Interviewer: The target is an EthD family reductase from Actinomycetota, with this sequence: MFKAMIMLTRRDDLTHEQFAHWWLQEHAPMARELPDVRRIVFNLVEQTPDAPCDGITELWFDSREEFDAAYATEIGKNVAADSLAHLTSRLRLFVDEQSVA

The starting nanobody, numbered sequentially along its chain, is: QVQLQESGGGLVQAGGSLRLSCAASGRTFSTLAMGWYRQAPGKEREFVATIDWSGSTSYADSVKGRFTISRDNAKNTVYLQMNSLKPEDTAVYYCAAEEEYYSPSGSYQHIARVYWGQGTQVTVSS

Predicted structure:
Amino acid sequence: MFKAMIMLTRRDDLTHEQFAHWWLQEHAPMARELPDVRRIVFNLVEQTPDAPCDGITELWFDSREEFDAAYATEIGKNVAADSLAHLTSRLRLFVDEQSVA
Amino acid sequence: QVQLQESGGGLVQAGGSLRLSCAASGRTFSTLAMGWYRQAPGKEREFVATIDWSGSTSYADSVKGRFTISRDNAKNTVYLQMNSLKPEDTAVYYCAAEEEYYSPSGSYQHIARVYWGQGTQVTVSS
């Protein structure tokens, strides 16, 4: 199982509430259509003065190759472009998930 | 820092054409991925077209075949040629530049900053 974690920082002209509305109500239905995605979790980051980002997406795929293929499709390109239209930065980390409990 | 200035917007009849320009300053333009986005009143900002540093392009389905993005690295300028314009193309058009850091090992992908222009209005009348 391959996992990506995506840290999202909203565009400067958006409030946290405007970001959350777009992300959870408009973007999430698009992201659900990513080909071969096994699981998606959206984590809305607690709004504090020193919060390092606004949201963290977790994505599970069978492999890195399936992750790359999903984002190469028209659906995947549209998902990524919709995301960037609302962000000032985006960091994708590819992780080795270790269950400890 | 990257500063972006759009120009070329205006009023045009349906079926007409416009060319938008975006001048960039403050950093080596040839290493940036450039794009056009648009926002109609009451709607979310949406992707229109991108062009990467190698000249590879991508388009939204709604504009494919009608719009062409290009870049002139000698002039630090990206263009959007808009043909066969429709009333639904009416929006403020924003230029964007992406500052990317590439992981050599492939362990992460980082767009450290997206820079936005101030926008140029395009109005297509029926």

Designer: All the structures and outcomes we discuss are computed predictions, and none is an experimental measurement.

Interviewer: What does S107Y, in the binder's CDR3 loop, do?

Designer: It is predicted to weaken binding. Ser107 forms a backbone hydrogen bond with target Phe94, whereas tyrosine finds no steady contact. New contacts appear elsewhere, but binder Gly106 loses its bond to target Arg64, and binder Glu44 stops resting against target Trp22 and Glu26. The starting design remains the current lead.

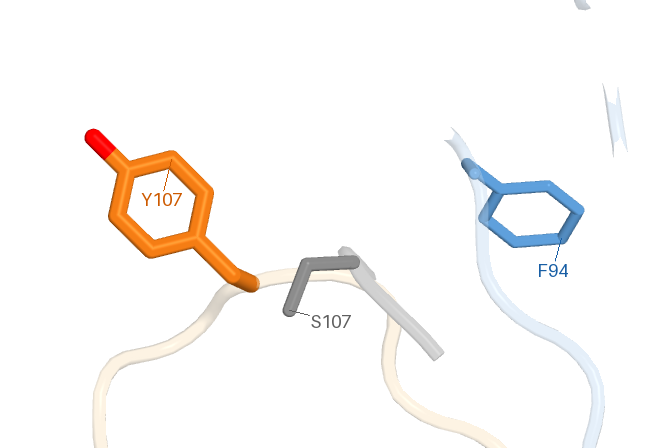
S107Y beside target Phe94, with the old side chain gray, the new one orange and the target blue. Each close-up shows one of several predicted models, with close polar atoms joined by dashes; the text counts only contacts that most of the models share.

Interviewer: How about Q109W, in the same loop?

Designer: This candidate is expected to be a stronger binder and becomes the current lead. Gln109 bonds to target Arg92 and lies against it and Phe94, while tryptophan only grazes that strand. However, backbone pairing with target Phe94 passes from binder Ser107 to Tyr108, and pairing with Arg92 passes to His110. Binder Ile111 settles against target Leu91 as Tyr108 leaves Leu91 and Leu93. The gain may therefore come from the strands pairing one residue further along.

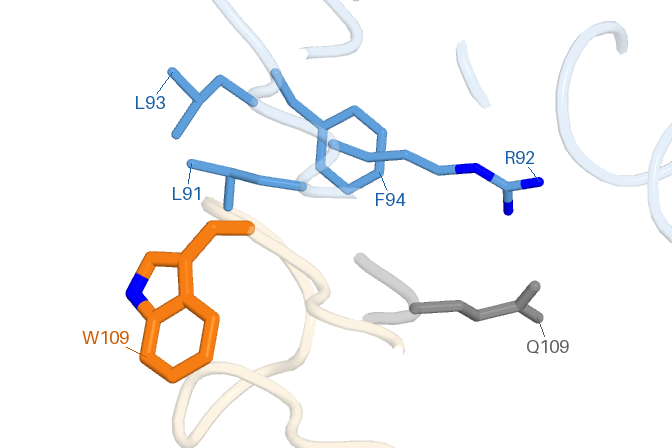
Q109W near target Leu91, Arg92, Leu93 and Phe94, with the old binder laid onto the new pose.

Interviewer: And Y108I together with A112Y?

Designer: The modelled interaction gets weaker, so neither is kept. Both CDR3 positions retain their backbone bonds, 108 to target Phe94 and 112 to target Arg90. Tyr112 even adds packing against target Leu84 and Arg90. The contacts don't explain the decline, and neither mutation can be blamed alone.

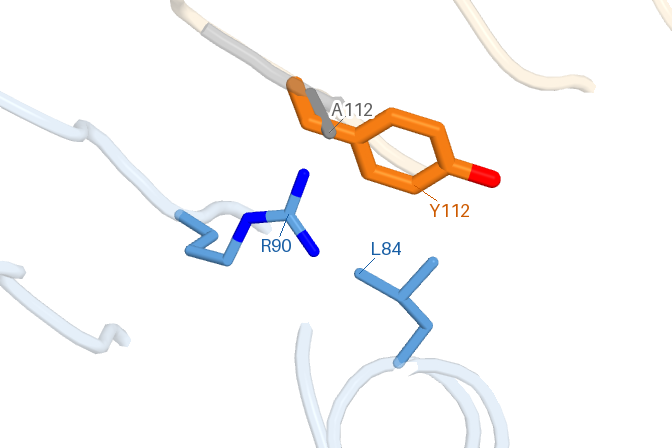
A112Y with target Leu84 and Arg90.

Interviewer: What happens with A112L and V114I?

Designer: Together they are expected to enhance affinity, and they join Trp109 in the current lead. Leu112 reaches target Leu84, which alanine does not. Ile114 keeps valine's contacts with target Leu84 and Thr88 and adds Leu87. The backbone bonds to target Arg90 and Thr88 persist. Larger aliphatic side chains plausibly cover this hydrophobic patch better, though the credit belongs to the pair.

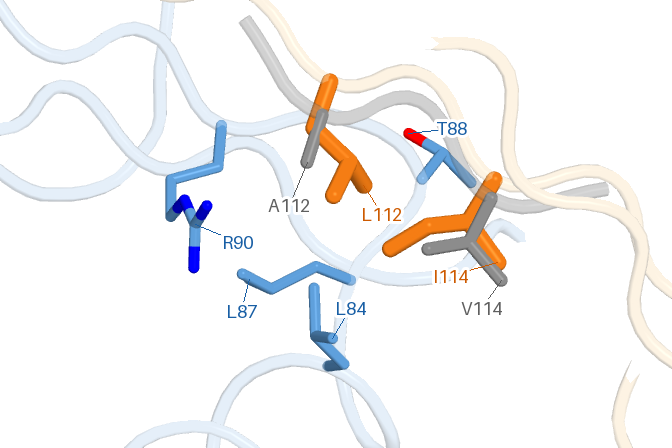
A112L and V114I among target Leu84, Leu87, Thr88 and Arg90.

Interviewer: Does I111V change anything?

Designer: Predicted binding stays about the same, and the current lead keeps isoleucine. Ile111 rests on target Leu91, while valine, one carbon smaller, only brushes Leu91 and Arg90. That bit of packing seems dispensable.

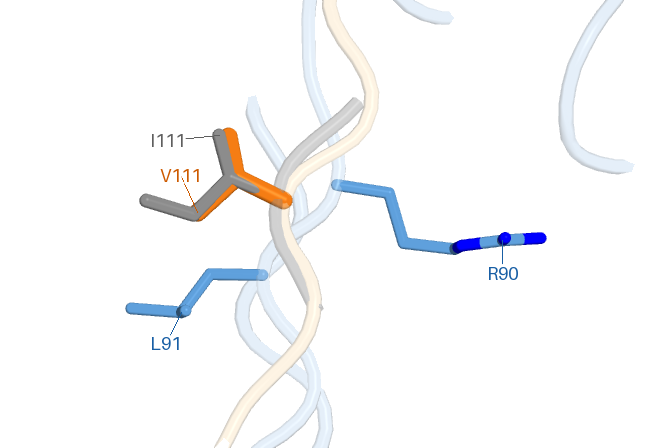
I111V next to target Arg90 and Leu91.

Interviewer: What about E98Q, near the start of CDR3?

Designer: It is predicted to be harmless, with no gain to carry forward. Glutamate and glutamine both make only glancing contact with target Leu84, so the negative charge appears to matter little here.

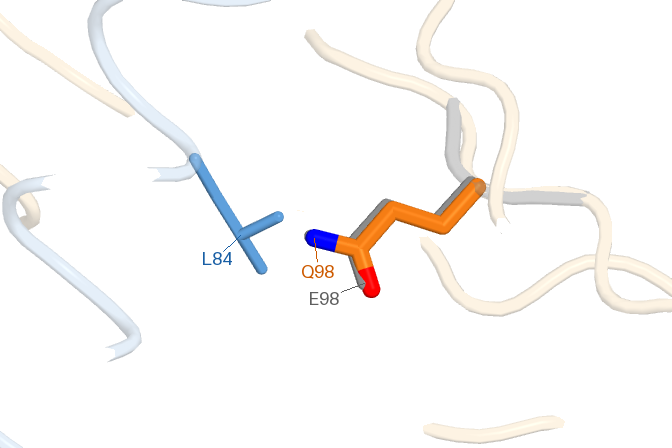
E98Q near target Leu84.

Interviewer: How does W109Y fare?

Designer: The modelled interaction is essentially unchanged, and Trp109 stays. Tyrosine skims the target strand from Leu91 to Phe94 just as tryptophan does. This suggests that the arrangement has no specific need for the larger ring system.

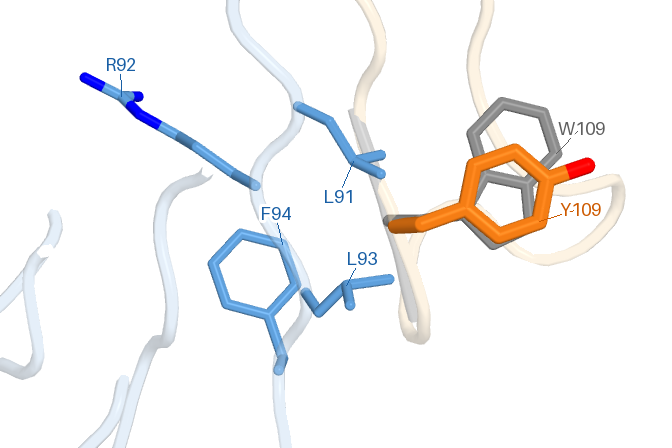
W109Y alongside target Leu91, Arg92, Leu93 and Phe94.

Interviewer: And R113H?

Designer: It is expected to leave affinity about where it is, so it isn't adopted. In the current lead, Arg113 hardly meets target Thr88 and Ser89, and the same goes for histidine. A long, positively charged side chain seems unnecessary there.

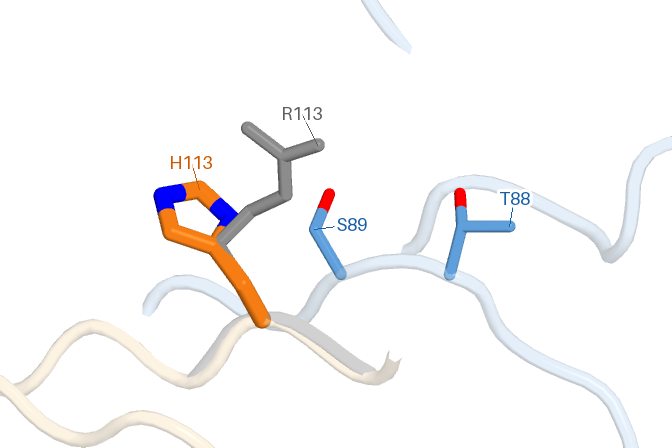
R113H beside target Thr88 and Ser89.

Interviewer: What comes of combining W109V with H110F?

Designer: That candidate is expected to be a much weaker binder and is dropped. In the current lead, Trp109 lightly touches the target strand and His110 pairs its backbone with target Arg92. The mutant cannot be placed on the target with confidence, so there are no new contacts to interpret. The strand pairing may be disturbed, by either mutation or by both.

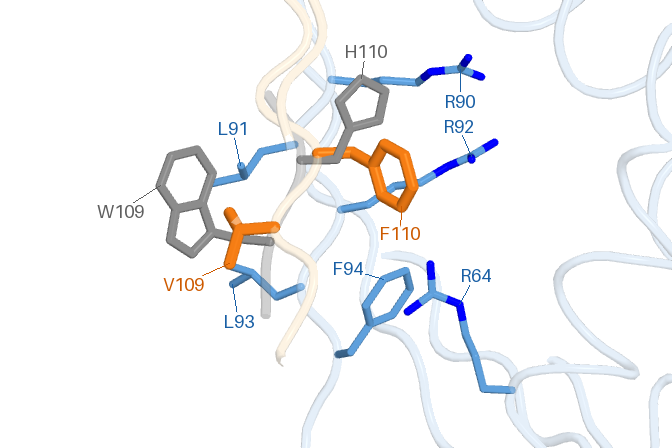
W109V and H110F with target Arg64 and the stretch from Arg90 to Phe94.

Interviewer: What does H110W do on its own?

Designer: It is predicted to be harmful, so His110 stays. Tryptophan preserves the backbone bond to target Arg92 and also leans on that residue, while binder Trp109 gains contact with target Leu93. Meanwhile, binder Gly106 loses its bond to target Arg64. The bulky ring may sit awkwardly in the loop, but the contacts don't establish a cause.

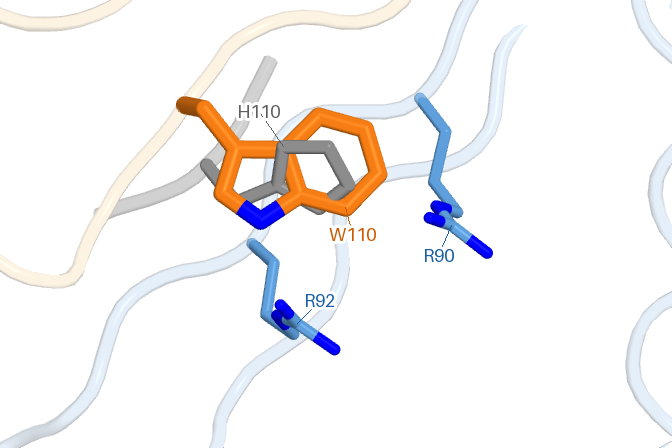
H110W near target Arg90 and Arg92.

Interviewer: How about H110N with I111V?

Designer: The pair is predicted to be neutral, leaving the current lead in place. Asn110 keeps the backbone bond to target Arg92 and adds packing there, while Val111 again loosens the contact with target Leu91. A small polar residue can apparently stand in for histidine.

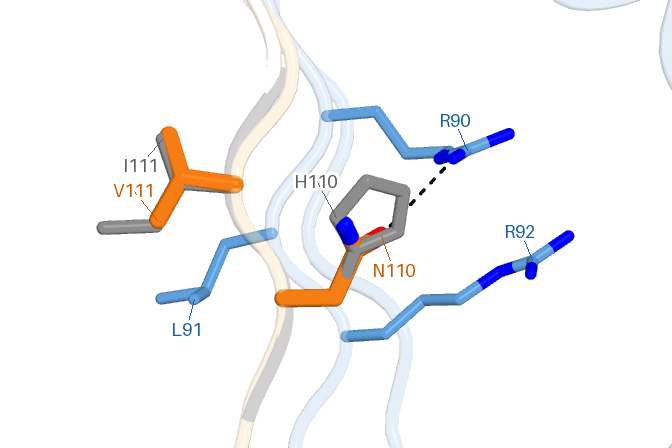
H110N and I111V with target Arg90, Leu91 and Arg92.

Interviewer: What is the prediction for S107A?

Designer: The modelled interaction holds steady, and serine is retained. With Tyr108 now supplying the binder's backbone bond to target Phe94, Ser107 only grazes Phe94 and Arg64. Alanine does likewise, so the hydroxyl seems to contribute little.

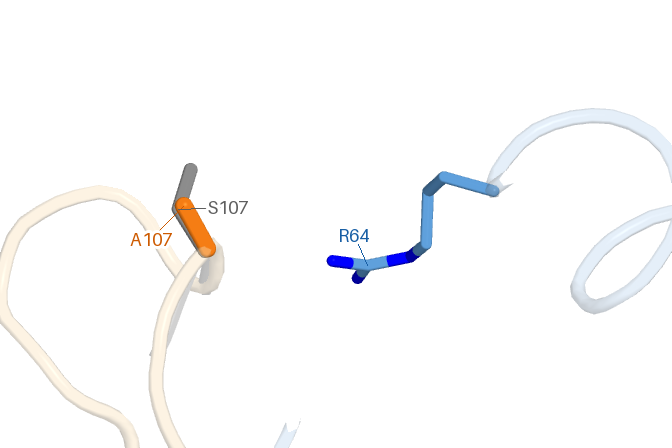
S107A near target Arg64.

Interviewer: And S107R with L112Y?

Designer: They are expected to reduce affinity and are not kept. Arg107 stays as peripheral as serine. Tyr112 maintains leucine's contacts and adds packing against target Arg90. In the binder's framework, however, Glu44 loses contact with target Trp22, and Phe47 with target Ala81. Both candidates carrying Tyr112 fare worse, hinting that the ring fits poorly, but each has a second mutation.

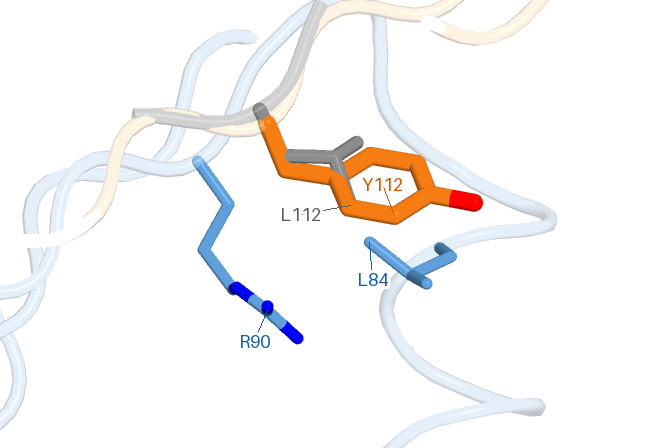
L112Y with target Leu84 and Arg90.

Interviewer: What if W109Y is paired with H110Q?

Designer: This candidate is expected to bind about as well as the current lead, which stays. Tyr109 remains in light contact with the target strand. Gln110 keeps the backbone pairing, adds a further hydrogen bond to target Arg92, and lies against Arg92 and Phe94. Binder Leu112 also gains packing with target Arg90. Extra contacts evidently need not raise predicted affinity.

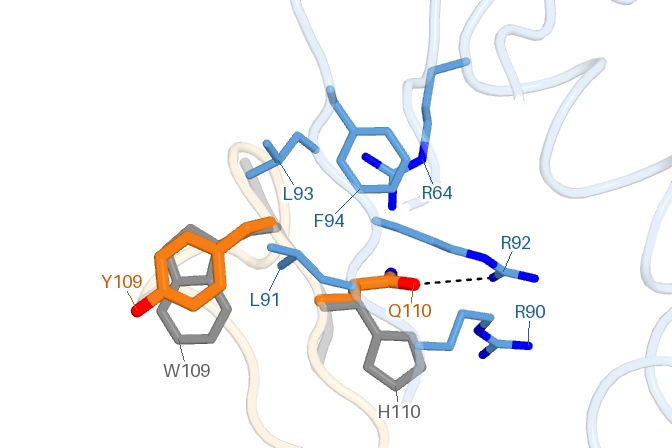
W109Y and H110Q beside target Arg64 and residues Arg90 through Phe94.

Interviewer: How do S107G and R113K do together?

Designer: They are predicted to be harmless, but bring no benefit and aren't carried forward. Like the residues they replace, Gly107 only brushes target Arg64 and Phe94, and Lys113 target Thr88 and Ser89. The bond from binder Gly106 to Arg64 disappears here too, so its loss alone probably doesn't explain the S107Y and H110W outcomes.

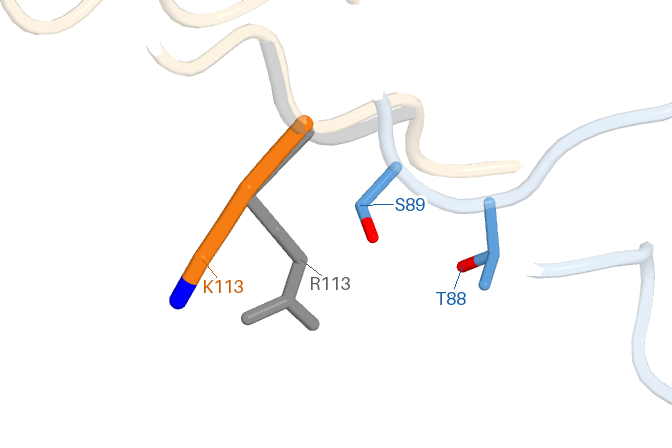
R113K next to target Thr88 and Ser89.

Interviewer: What about H110Q with I114V?

Designer: Expected affinity is about the same, so the current lead stands. Val114 gives up target Leu87 but still meets Leu84 and Thr88. Gln110 adds a hydrogen bond to target Arg92 and contact with Phe94, and binder Leu112 gains packing with target Arg90. Either those gains offset the loss, or the Leu87 contact matters little.

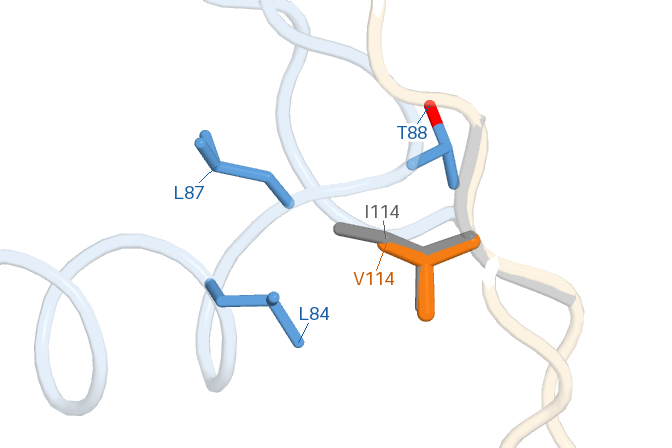
I114V among target Leu84, Leu87 and Thr88.

Interviewer: What does Y108W bring?

Designer: It makes no appreciable difference to modelled binding, and tyrosine stays. Either residue holds target Phe94 through a backbone hydrogen bond, which a larger ring has no obvious way to improve.

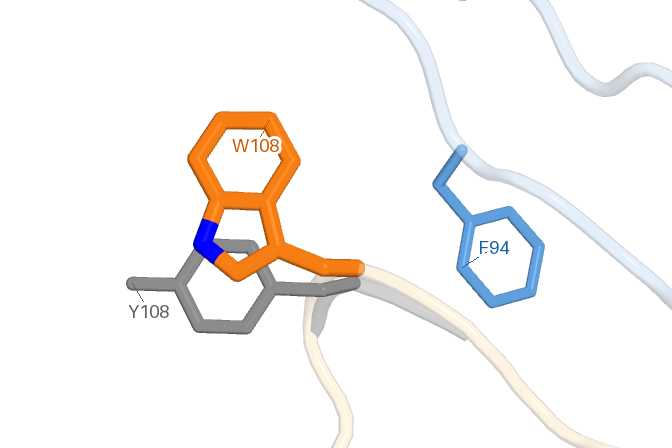
Y108W beside target Phe94.

Interviewer: And Y108K with R113T?

Designer: The modelled interaction is neither clearly stronger nor weaker, so both are left out. Lys108 preserves the backbone bond to target Phe94, and Thr113, like arginine, scarcely reaches target Thr88 and Ser89. Binder Arg45 gains contact with target Ala85. Position 108 seems not to require an aromatic ring.

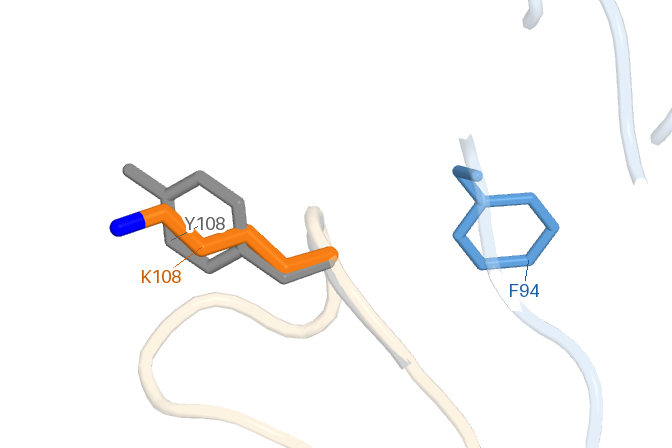
Y108K with target Phe94.

Interviewer: What happens with G106D and I114S?

Designer: They are predicted to weaken binding greatly and are rejected. No reliable bound arrangement emerges, so any explanation rests on the old contacts. Serine would remove the hydrophobic bulk that Ile114 sets against target Leu84, Leu87 and Thr88. Aspartate could restrict the flexible backbone at Gly106, which bonds to target Arg64. Their effects can't be separated.

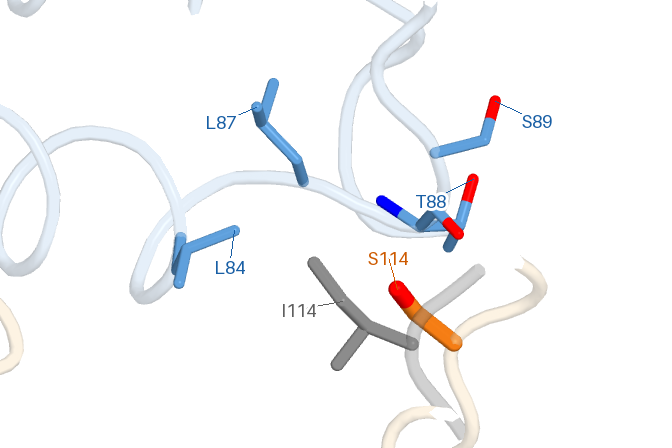
I114S near target Leu84, Leu87, Thr88 and Ser89, with the variant laid onto the earlier design's pose.

Interviewer: Which design comes out best overall?

Designer: The one carrying Q109W, A112L and V114I, which is expected to be a much stronger binder than the start and has a confidently predicted interface. Its sequence is: QVQLQESGGGLVQAGGSLRLSCAASGRTFSTLAMGWYRQAPGKEREFVATIDWSGSTSYADSVKGRFTISRDNAKNTVYLQMNSLKPEDTAVYYCAAEEEYYSPSGSYWHILRIYWGQGTQVTVSS

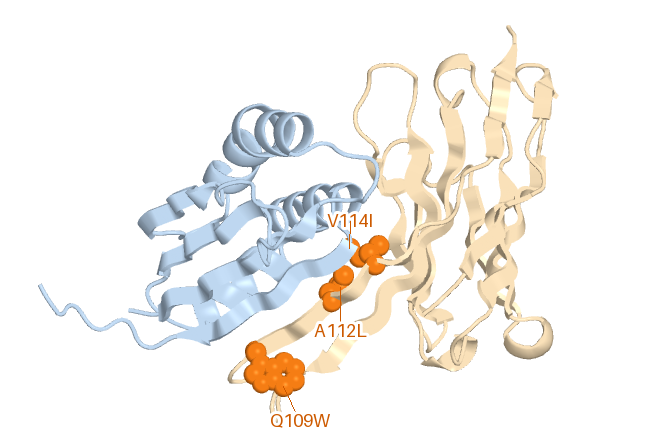
The whole final complex, with the target pale blue, the binder pale orange and the side chains from Q109W, A112L and V114I as orange spheres.

Interviewer: So what does this target want from a binder?

Designer: The predictions favor a CDR3 that pairs backbone to backbone with the target strand, joining binder positions 108, 110, 112 and 114 to target Phe94, Arg92, Arg90 and Thr88, respectively. They favor aliphatic side chains over target Leu84: leucine at 112 and isoleucine at 114, with valine tolerated at 114 alongside Gln110. Tryptophan or tyrosine suits 109, and a moderately sized polar residue such as histidine, asparagine or glutamine suits 110. Binder positions 98, 108, 111 and 113 accept some variation.

The framework also contributes, although no candidate tests its preferences. Binder Tyr37, Phe47 and Trp116 cover target Ala81 and Ala85, Glu44 bonds to target His86, and Arg45 forms a salt bridge with target Asp13.

The predictions disfavor tyrosine at 107 and tryptophan at 110. On the evidence of paired mutations only, they also argue against tyrosine at 112, and strongly against W109V with H110F or G106D with I114S. Preserving the strand pairing and its neighbouring hydrophobic packing appears to matter more than simply adding contacts.